Scientist: The target is a HIT domain-containing protein from Streptomycetaceae: MKKCVFCAIAAGEAPAEIVREWDDAVAIRPRSGGCTDGHVFVLPRVHVEDAGTDIEVTVAVMRRAAELMAELPAANLITSKGVEATQSVFHLHVHIVPRRDGDDLPLPWTPQHEARAARTGATA

The starting binder is a nanobody, numbered sequentially along its chain: QLQLVESGGGLVQAGGSMRLSCAASGTDEDYLMGWHRQAPGKQRELVAKIAEDRTAYDDSVKGRFTISRDNTKNTVYLQMNSLKVEDTAVYYCAAGSPIDLSKTYWGQGTQVTVSS

Folding the sequences together gives this model.
């Protein structure tokens, strides 16, 4: 099936745990095992590929992501464009990742930096 | 439960070609799929990945390797051309769900040996 999974979720055609709904967006939980407890995605109901595709859609999605972030004592908002940045579904979504002391969750660039350094022999 | 089975490895002369296959079972959704490799004494490294119709490659294999997917068979391929002795490694298929972020699923690995 080649239909966009996030479009199907927003239309109620695929199962998802919906955390919050707006006229222009939905927030869902990962089906299993987010990065941290409380990890959710916010995605627009309109299909755009990434945050650079339609600025007005991005602003609307980020407004909703910010509303959810405001409810948390600490969090990262992360969105990606392109397979090189680990994007796997080409429907804009913003990760809201709650953070806690000692959670040991690396930032997205840490593994790439370490892997590149090891490949070039630049590691001290 | 997603399961990945690699096949297609073996012995090949330098300059030769080989195609690896990774059959996925236990799911009907599109996964971010990829190939990694691990040479003796080295860490596992990314070779190629595919999401929908978009691909990315490690610089060391660009122009020589092609990743592709047949969604009707739920199978991912790695076409390896112009093989070098340095490509000798165990090749692992990997998969991640776009909505299940906690785990990368790995296959058992298939040995590729490139002789000079």
């Amino acid at each position: 099936m080649k239909k966009c999974v996030f479009c199907a979720i927003a239309a109620g055609e695929a199962p998802a745990e919906i955390v919050r709904e707006w006229d222009d967006a939905v927030a869902i939980r990962p089906r299993s095992g987010g990065c941290t407890d409380g990890h959710v995605f916010v995605l627009p109901r309109v299909h755009v590929e990434d945050a650079g595709t339609d600025i007005e859609v991005t602003v609307a999605v980020m407004r909703r992501a910010a509303e959810l972030m405001a409810e948390l004592p600490a969090a990262n908002l992360i969105t990606s464009k392109g397979v090189e940045a680990t994007q796997s579904v080409f429907h804009l979504h913003v990760h809201i990742v709650p953070r806690r002391d000692g959670d040991d969750l690396p930032l997205p660039w840490t593994p790439q930096h370490e892997a590149r350094a090891a490949r070039t022999g630049a590691t001290a | 439960q997603l399961q990945l089975v690699e096949s297609g490895g073996g012995l090949v002369q330098a300059g030769g070609s080989m195609r690896l296959s990774c059959a996925a079972s236990g799911t009907d959704e599109d996964y971010l799929m990829g190939w990694h490799r691990q040479a003796p004494g080295k860490q596992r490294e990314l070779v190629a990945k595919i999401a929908e119709d978009r691909t990315a490659y490690d610089d060391s294999v660009k122009g020589r390797f092609t990743i592709s997917r047949d969604n009707t068979k739920n199978t991912v391929y790695l076409q390896m051309n112009s093989l070098k002795v340095e490509d000798t490694a165990v090749y692992y298929c990997a998969a991640g769900s776009p909505i299940d972020l906690s785990k990368t699923y790995w296959g058992q690995g298939t040995q590729v040996t490139v002789s000079s």

Colleague: Every structure and binding outcome here comes from computation rather than experiment.

Scientist: Would E52F with I99Q likely compromise the binder's hold on the target?

Colleague: Yes, the predicted hold weakens. In the starting design, our reference, CDR2's Glu52 rests against target Phe90, while CDR3's Ile99 touches target Phe6 and Arg31 and shares a backbone hydrogen bond with the latter. The variant has no reliable placement, and neither change can be blamed alone.

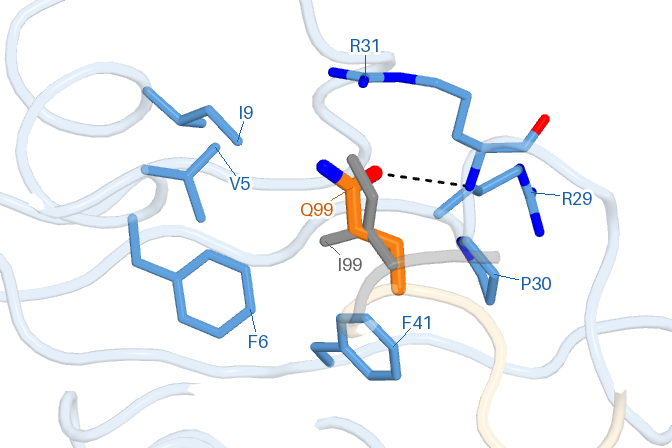
I99Q near target Phe6, Arg31 and Phe41, with the old side chain gray, the new one orange and target residues blue. Only one of the repeated predictions is pictured each time, with dashes for its possible hydrogen bonds; the text follows the consensus of the predictions, so the two can differ.

Scientist: I'd welcome your opinion on whether D100Q pushes affinity up or down.

Colleague: Down, by prediction. Asp100 in CDR3 lies against target Ser32 and hydrogen-bonds to it. The glutamine variant's position is uncertain, but a short carboxylate may suit that spot better than a longer amide.

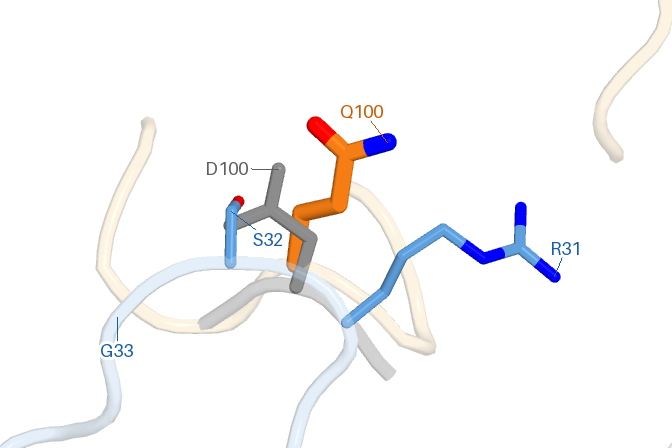
D100Q beside target Arg31, Ser32 and Gly33.

Scientist: Evaluate I99N: better binder, worse binder, or equivalent?

Colleague: About equivalent as modelled, so the reference stays. Polar asparagine replaces the isoleucine that meets target Phe6 and Arg31, but no dependable pose emerges, and the contacts don't explain the tie.

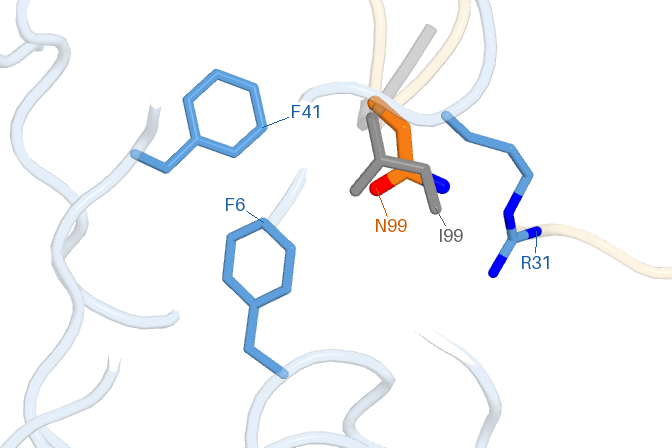
I99N with target Phe6, Arg31 and Phe41.

Scientist: Does D30S impair binding?

Colleague: No, predicted binding stays much the same, and the change isn't kept. Asp30 in CDR1 only grazes target Met1, and serine only brushes target Val5, Ser88 and Val89. Binder Glu29 loses its salt bridge to target Arg31, with no evident net cost.

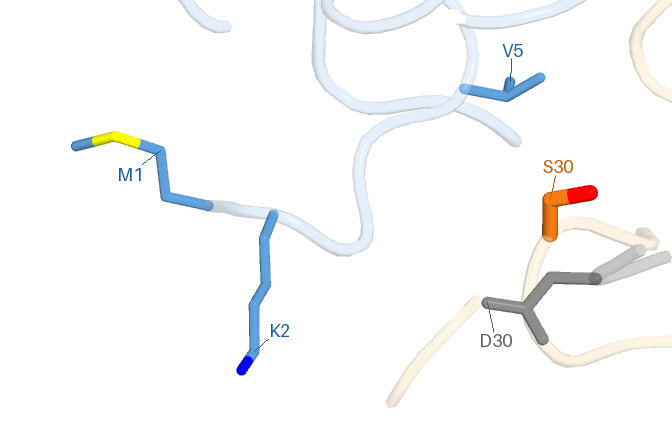
D30S near target Met1, Lys2 and Val5.

Scientist: Say whether K49W hurts or helps binding.

Colleague: It is expected to hurt. Lys49 in CDR2 leans on target Val83 and hydrogen-bonds to its backbone. The variant can't be placed with confidence; perhaps a rigid ring cannot reach that backbone as flexible lysine does.

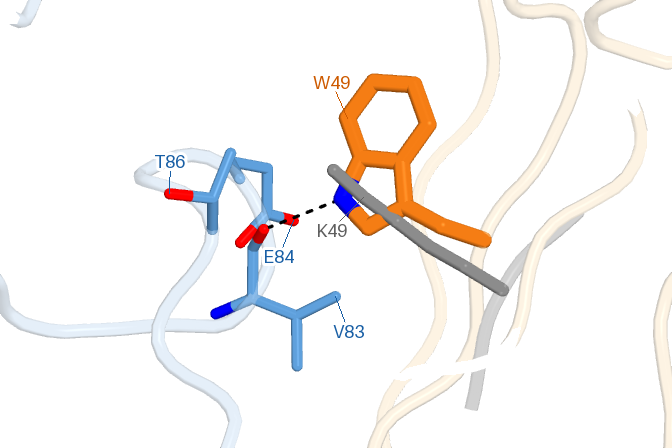
K49W beside target Val83, Glu84 and Thr86.

Scientist: Should I prioritize L32N when choosing which binders to make?

Colleague: No, deprioritize it; computed binding falls. Leu32 in CDR1 sits against target Ser88. Asparagine may supply too little nonpolar surface there, though there is no trustworthy pose to confirm that.

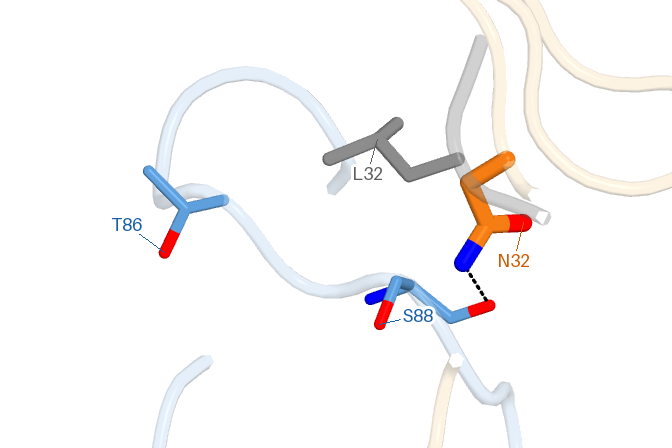
L32N with target Thr86 and Ser88.

Scientist: Would R54Y with D100S likely compromise the hold?

Colleague: Yes, the modelled hold loosens. Arg54 in CDR2 forms a salt bridge with target Glu49 and contacts target Phe90, while binder Asp100 bonds to target Ser32. Both changes remove a charge, and either could matter; the new arrangement is unresolved.

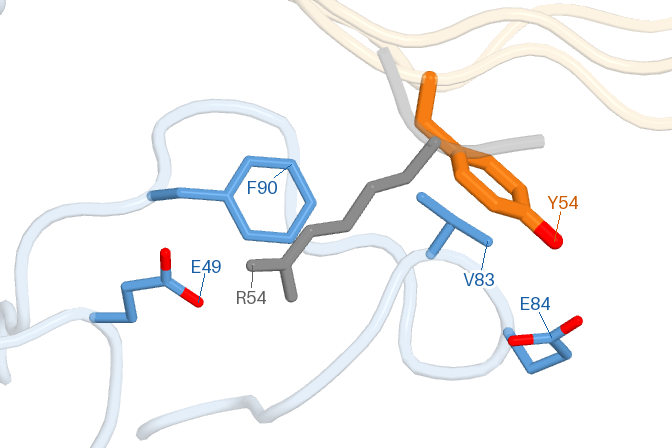
R54Y near target Glu49, Val83, Glu84 and Phe90.

Scientist: In your opinion, does P98D push affinity up or down?

Colleague: Up, the prediction says, making this the new reference. Pro98 in CDR3 simply touches target Val89. Aspartate nestles against target Gln87 and Ser88, hydrogen-bonding through its side chain to Ser88 and His93, and through its backbone to Ser88 and His95. Proline has neither a polar side chain nor a backbone NH, so it probably leaves this polar site unsatisfied.

The binder also shifts. Its Ile99 leaves target Arg31 and gains Val89, and its Leu101 trades target Phe41 for Cys35.

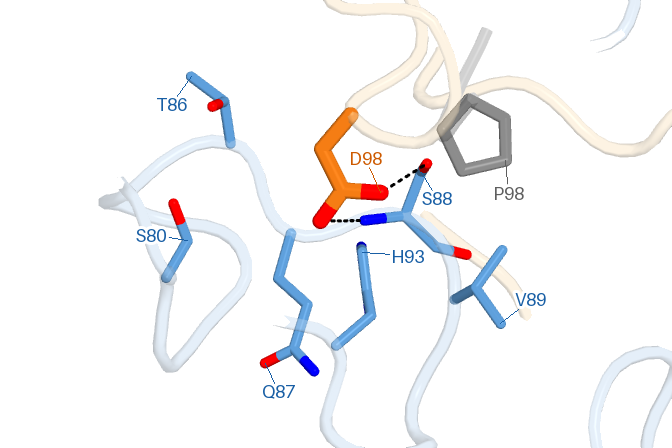
P98D near target Gln87, Ser88, Val89 and His93, with the old binder laid onto the new pose.

Scientist: Evaluate D98G: better, worse, or equivalent?

Colleague: A worse binder by prediction, so Asp98 stays. Glycine merely skims target Ser88 and Val89, and the position's hydrogen bonds vanish. The binder moves and its Ile99 regains the backbone bond to target Arg31, apparently too little compensation. Merely removing proline therefore seems insufficient.

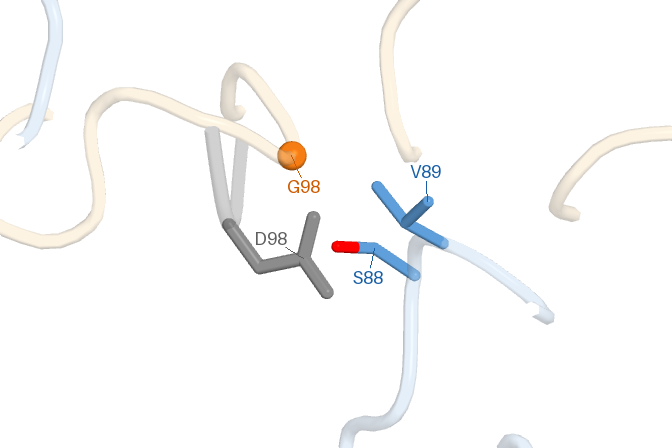
D98G by target Ser88 and Val89, with the old binder laid onto the new pose.

Scientist: Does A51L with R54V impair binding?

Colleague: Yes, predicted binding is severely impaired. Both CDR2 residues touch target Phe90 in the reference, and Arg54 pairs with target Glu49. Valine cannot form that salt bridge and leucine may crowd the ring, but this step yields no credible pose and doesn't separate the two.

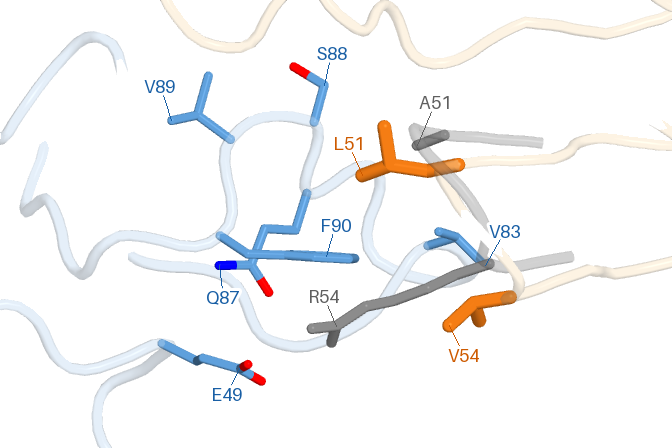
A51L and R54V near target Glu49, Ser88 and Phe90.

Scientist: Say whether I99W hurts or helps.

Colleague: It helps computed binding and joins the reference. Binder Ile99 contacts target Phe6, Phe41 and Val89. Tryptophan gives up Val89, keeps both phenylalanines and reaches target Val5, Ile9, Ile28, Pro30 and Arg31. Its broad ring plausibly fills a largely hydrophobic pocket that isoleucine only partly occupies, which could also be why the earlier asparagine costs so little.

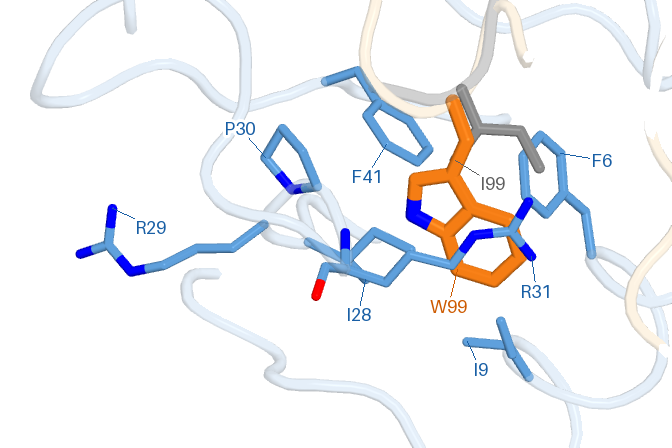
I99W among target Phe6, Ile9, Ile28, Pro30, Arg31 and Phe41.

Scientist: Should I prioritize D98L?

Colleague: No; predicted binding falls sharply. Leucine touches target Phe6 and Val89 but loses aspartate's bonds to target Ser88, His93 and His95. The pose moves, and binder Asp100 loses its bonds to the backbone of target Arg31 and Ser32. Nonpolar contact seems a poor substitute for this polar network.

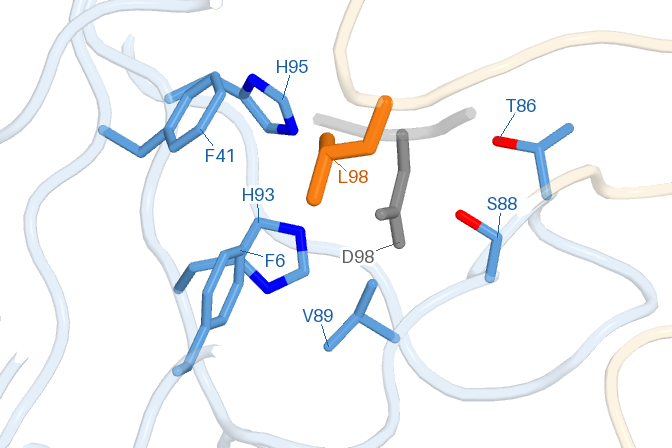
D98L with target Phe6, Ser88, Val89, His93 and His95.

Scientist: Would D30Y with A56S likely compromise the hold?

Colleague: Unlikely; the predicted hold tightens greatly, and both enter the reference. Binder Asp30 hardly reaches target Arg31 and Ser88, whereas tyrosine lies against target Val5 and Val89 and bonds through its own backbone to Ser88. In CDR2, Ser56 touches target Glu84 just as alanine does. The contacts suggest a role for the ring covering the valines, which the earlier serine only brushes, but neither change is tested alone.

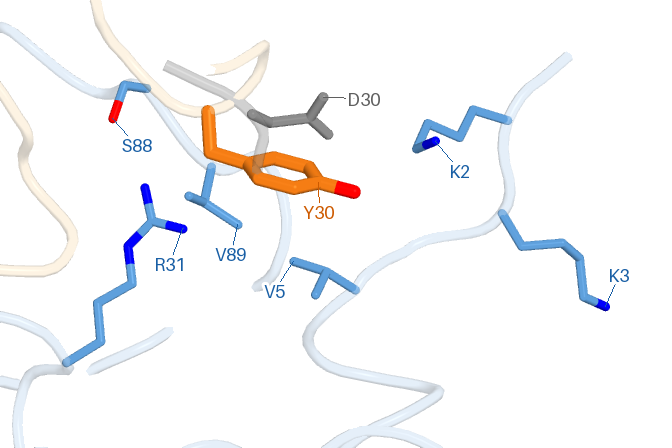
D30Y near target Val5, Arg31, Ser88 and Val89.

Scientist: I'd welcome your view on whether D100A moves affinity up or down.

Colleague: Far down, as computed. Binder Asp100 contacts target Pro30 and Ser32 and bonds to the backbone of Arg31 and Ser32; alanine makes no lasting contact. CDR1 suffers too: Asp28 loses its salt bridge to target Arg31, and Tyr30 loses its contact with target Val5 and bond to Ser88. The aspartate may help seat both loops.

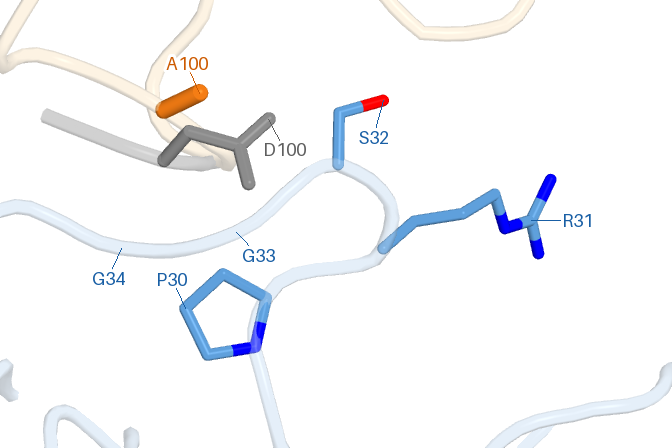
D100A beside target Pro30, Arg31, Ser32 and Gly33.

Scientist: Evaluate D98Q: better binder, worse, or equivalent?

Colleague: Much worse in the prediction. Glutamine retains many of aspartate's hydrogen bonds, including those to target His93 and the backbone of Ser88 and Val89. It loses the bond between its side chain and that of target Ser88, and its backbone bond to His95. The binder shifts, and its Asp100 lets go of target Pro30 and Arg31. Polarity alone appears inadequate; aspartate's length, charge or both probably matter.

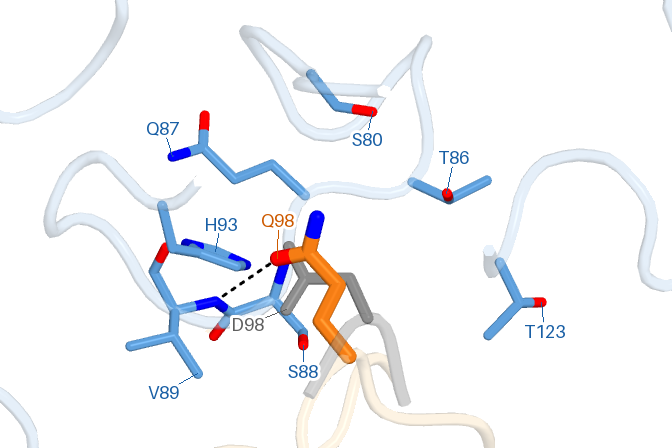
D98Q among target Gln87, Ser88, Val89 and His93.

Scientist: Does A51Y with T104V impair binding?

Colleague: Yes, modelled binding drops steeply. Binder Tyr51 meets target Ser88 and Phe90 as alanine does, and CDR3 position 104 has no stable target contact either way. Despite some gains elsewhere, binder Tyr30 loses its bond to target Ser88, and binder Lys49 and Glu52 lose their packing against target Val83 and Phe90, respectively. Tyrosine's bulk may displace its neighbours, although an indirect effect of T104V remains possible.

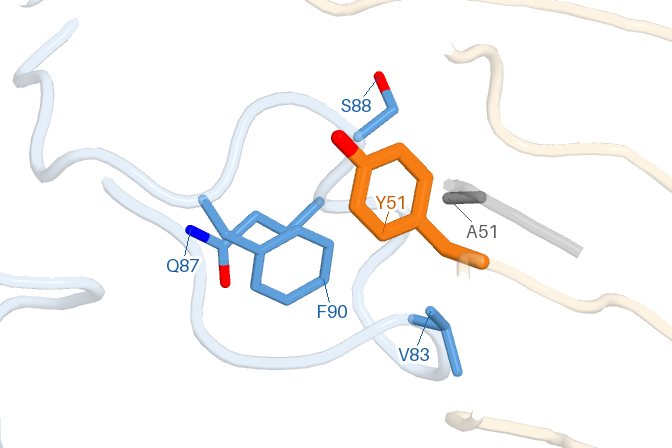
A51Y near target Val83, Gln87, Ser88 and Phe90.

Scientist: Which design comes out best overall?

Colleague: The one carrying D30Y, A56S, P98D and I99W, which has a confidently modelled interface and is predicted to bind far better than the start: QLQLVESGGGLVQAGGSMRLSCAASGTDEYYLMGWHRQAPGKQRELVAKIAEDRTSYDDSVKGRFTISRDNTKNTVYLQMNSLKVEDTAVYYCAAGSDWDLSKTYWGQGTQVTVSS

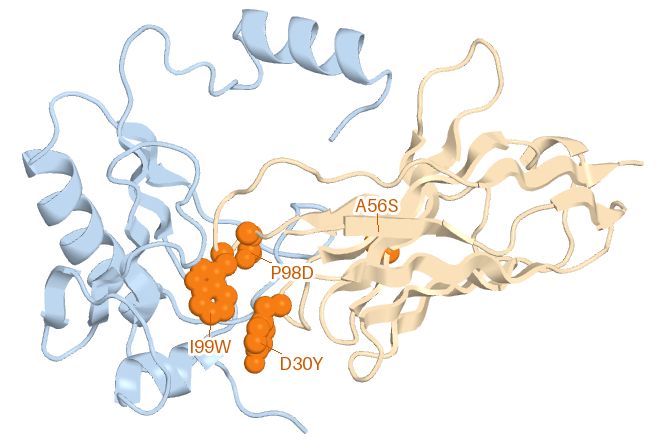
The whole final complex, with the target pale blue, the binder pale orange and side chains that differ from the start as orange spheres.

Scientist: What does this target want from a binder?

Colleague: The predictions favor a CDR3 that alternates polar and hydrophobic side chains. Asp98 bonds into the site formed by target Ser88, His93 and His95, and Trp99 supplies a large ring beside target Phe6 and Phe41. Asp100 holds the backbone of target Arg31 and Ser32, while Leu101, never varied, rests against target Cys35, His39, Ile78 and His95.

Around that core, they favor binder Tyr30 over target Val5 and Val89, accompanied by binder Ser56, and retaining Leu32 in CDR1. In CDR2, they favor Lys49 at the backbone of target Val83 and, judging only from paired changes, small Ala51 beside target Phe90 and positive Arg54 opposite target Glu49.

They argue against replacing either CDR3 aspartate, even with polar glutamine, and against tryptophan at binder position 49 or asparagine at 32. More tentatively, avoid adding bulk at 51 or removing the charge at 54.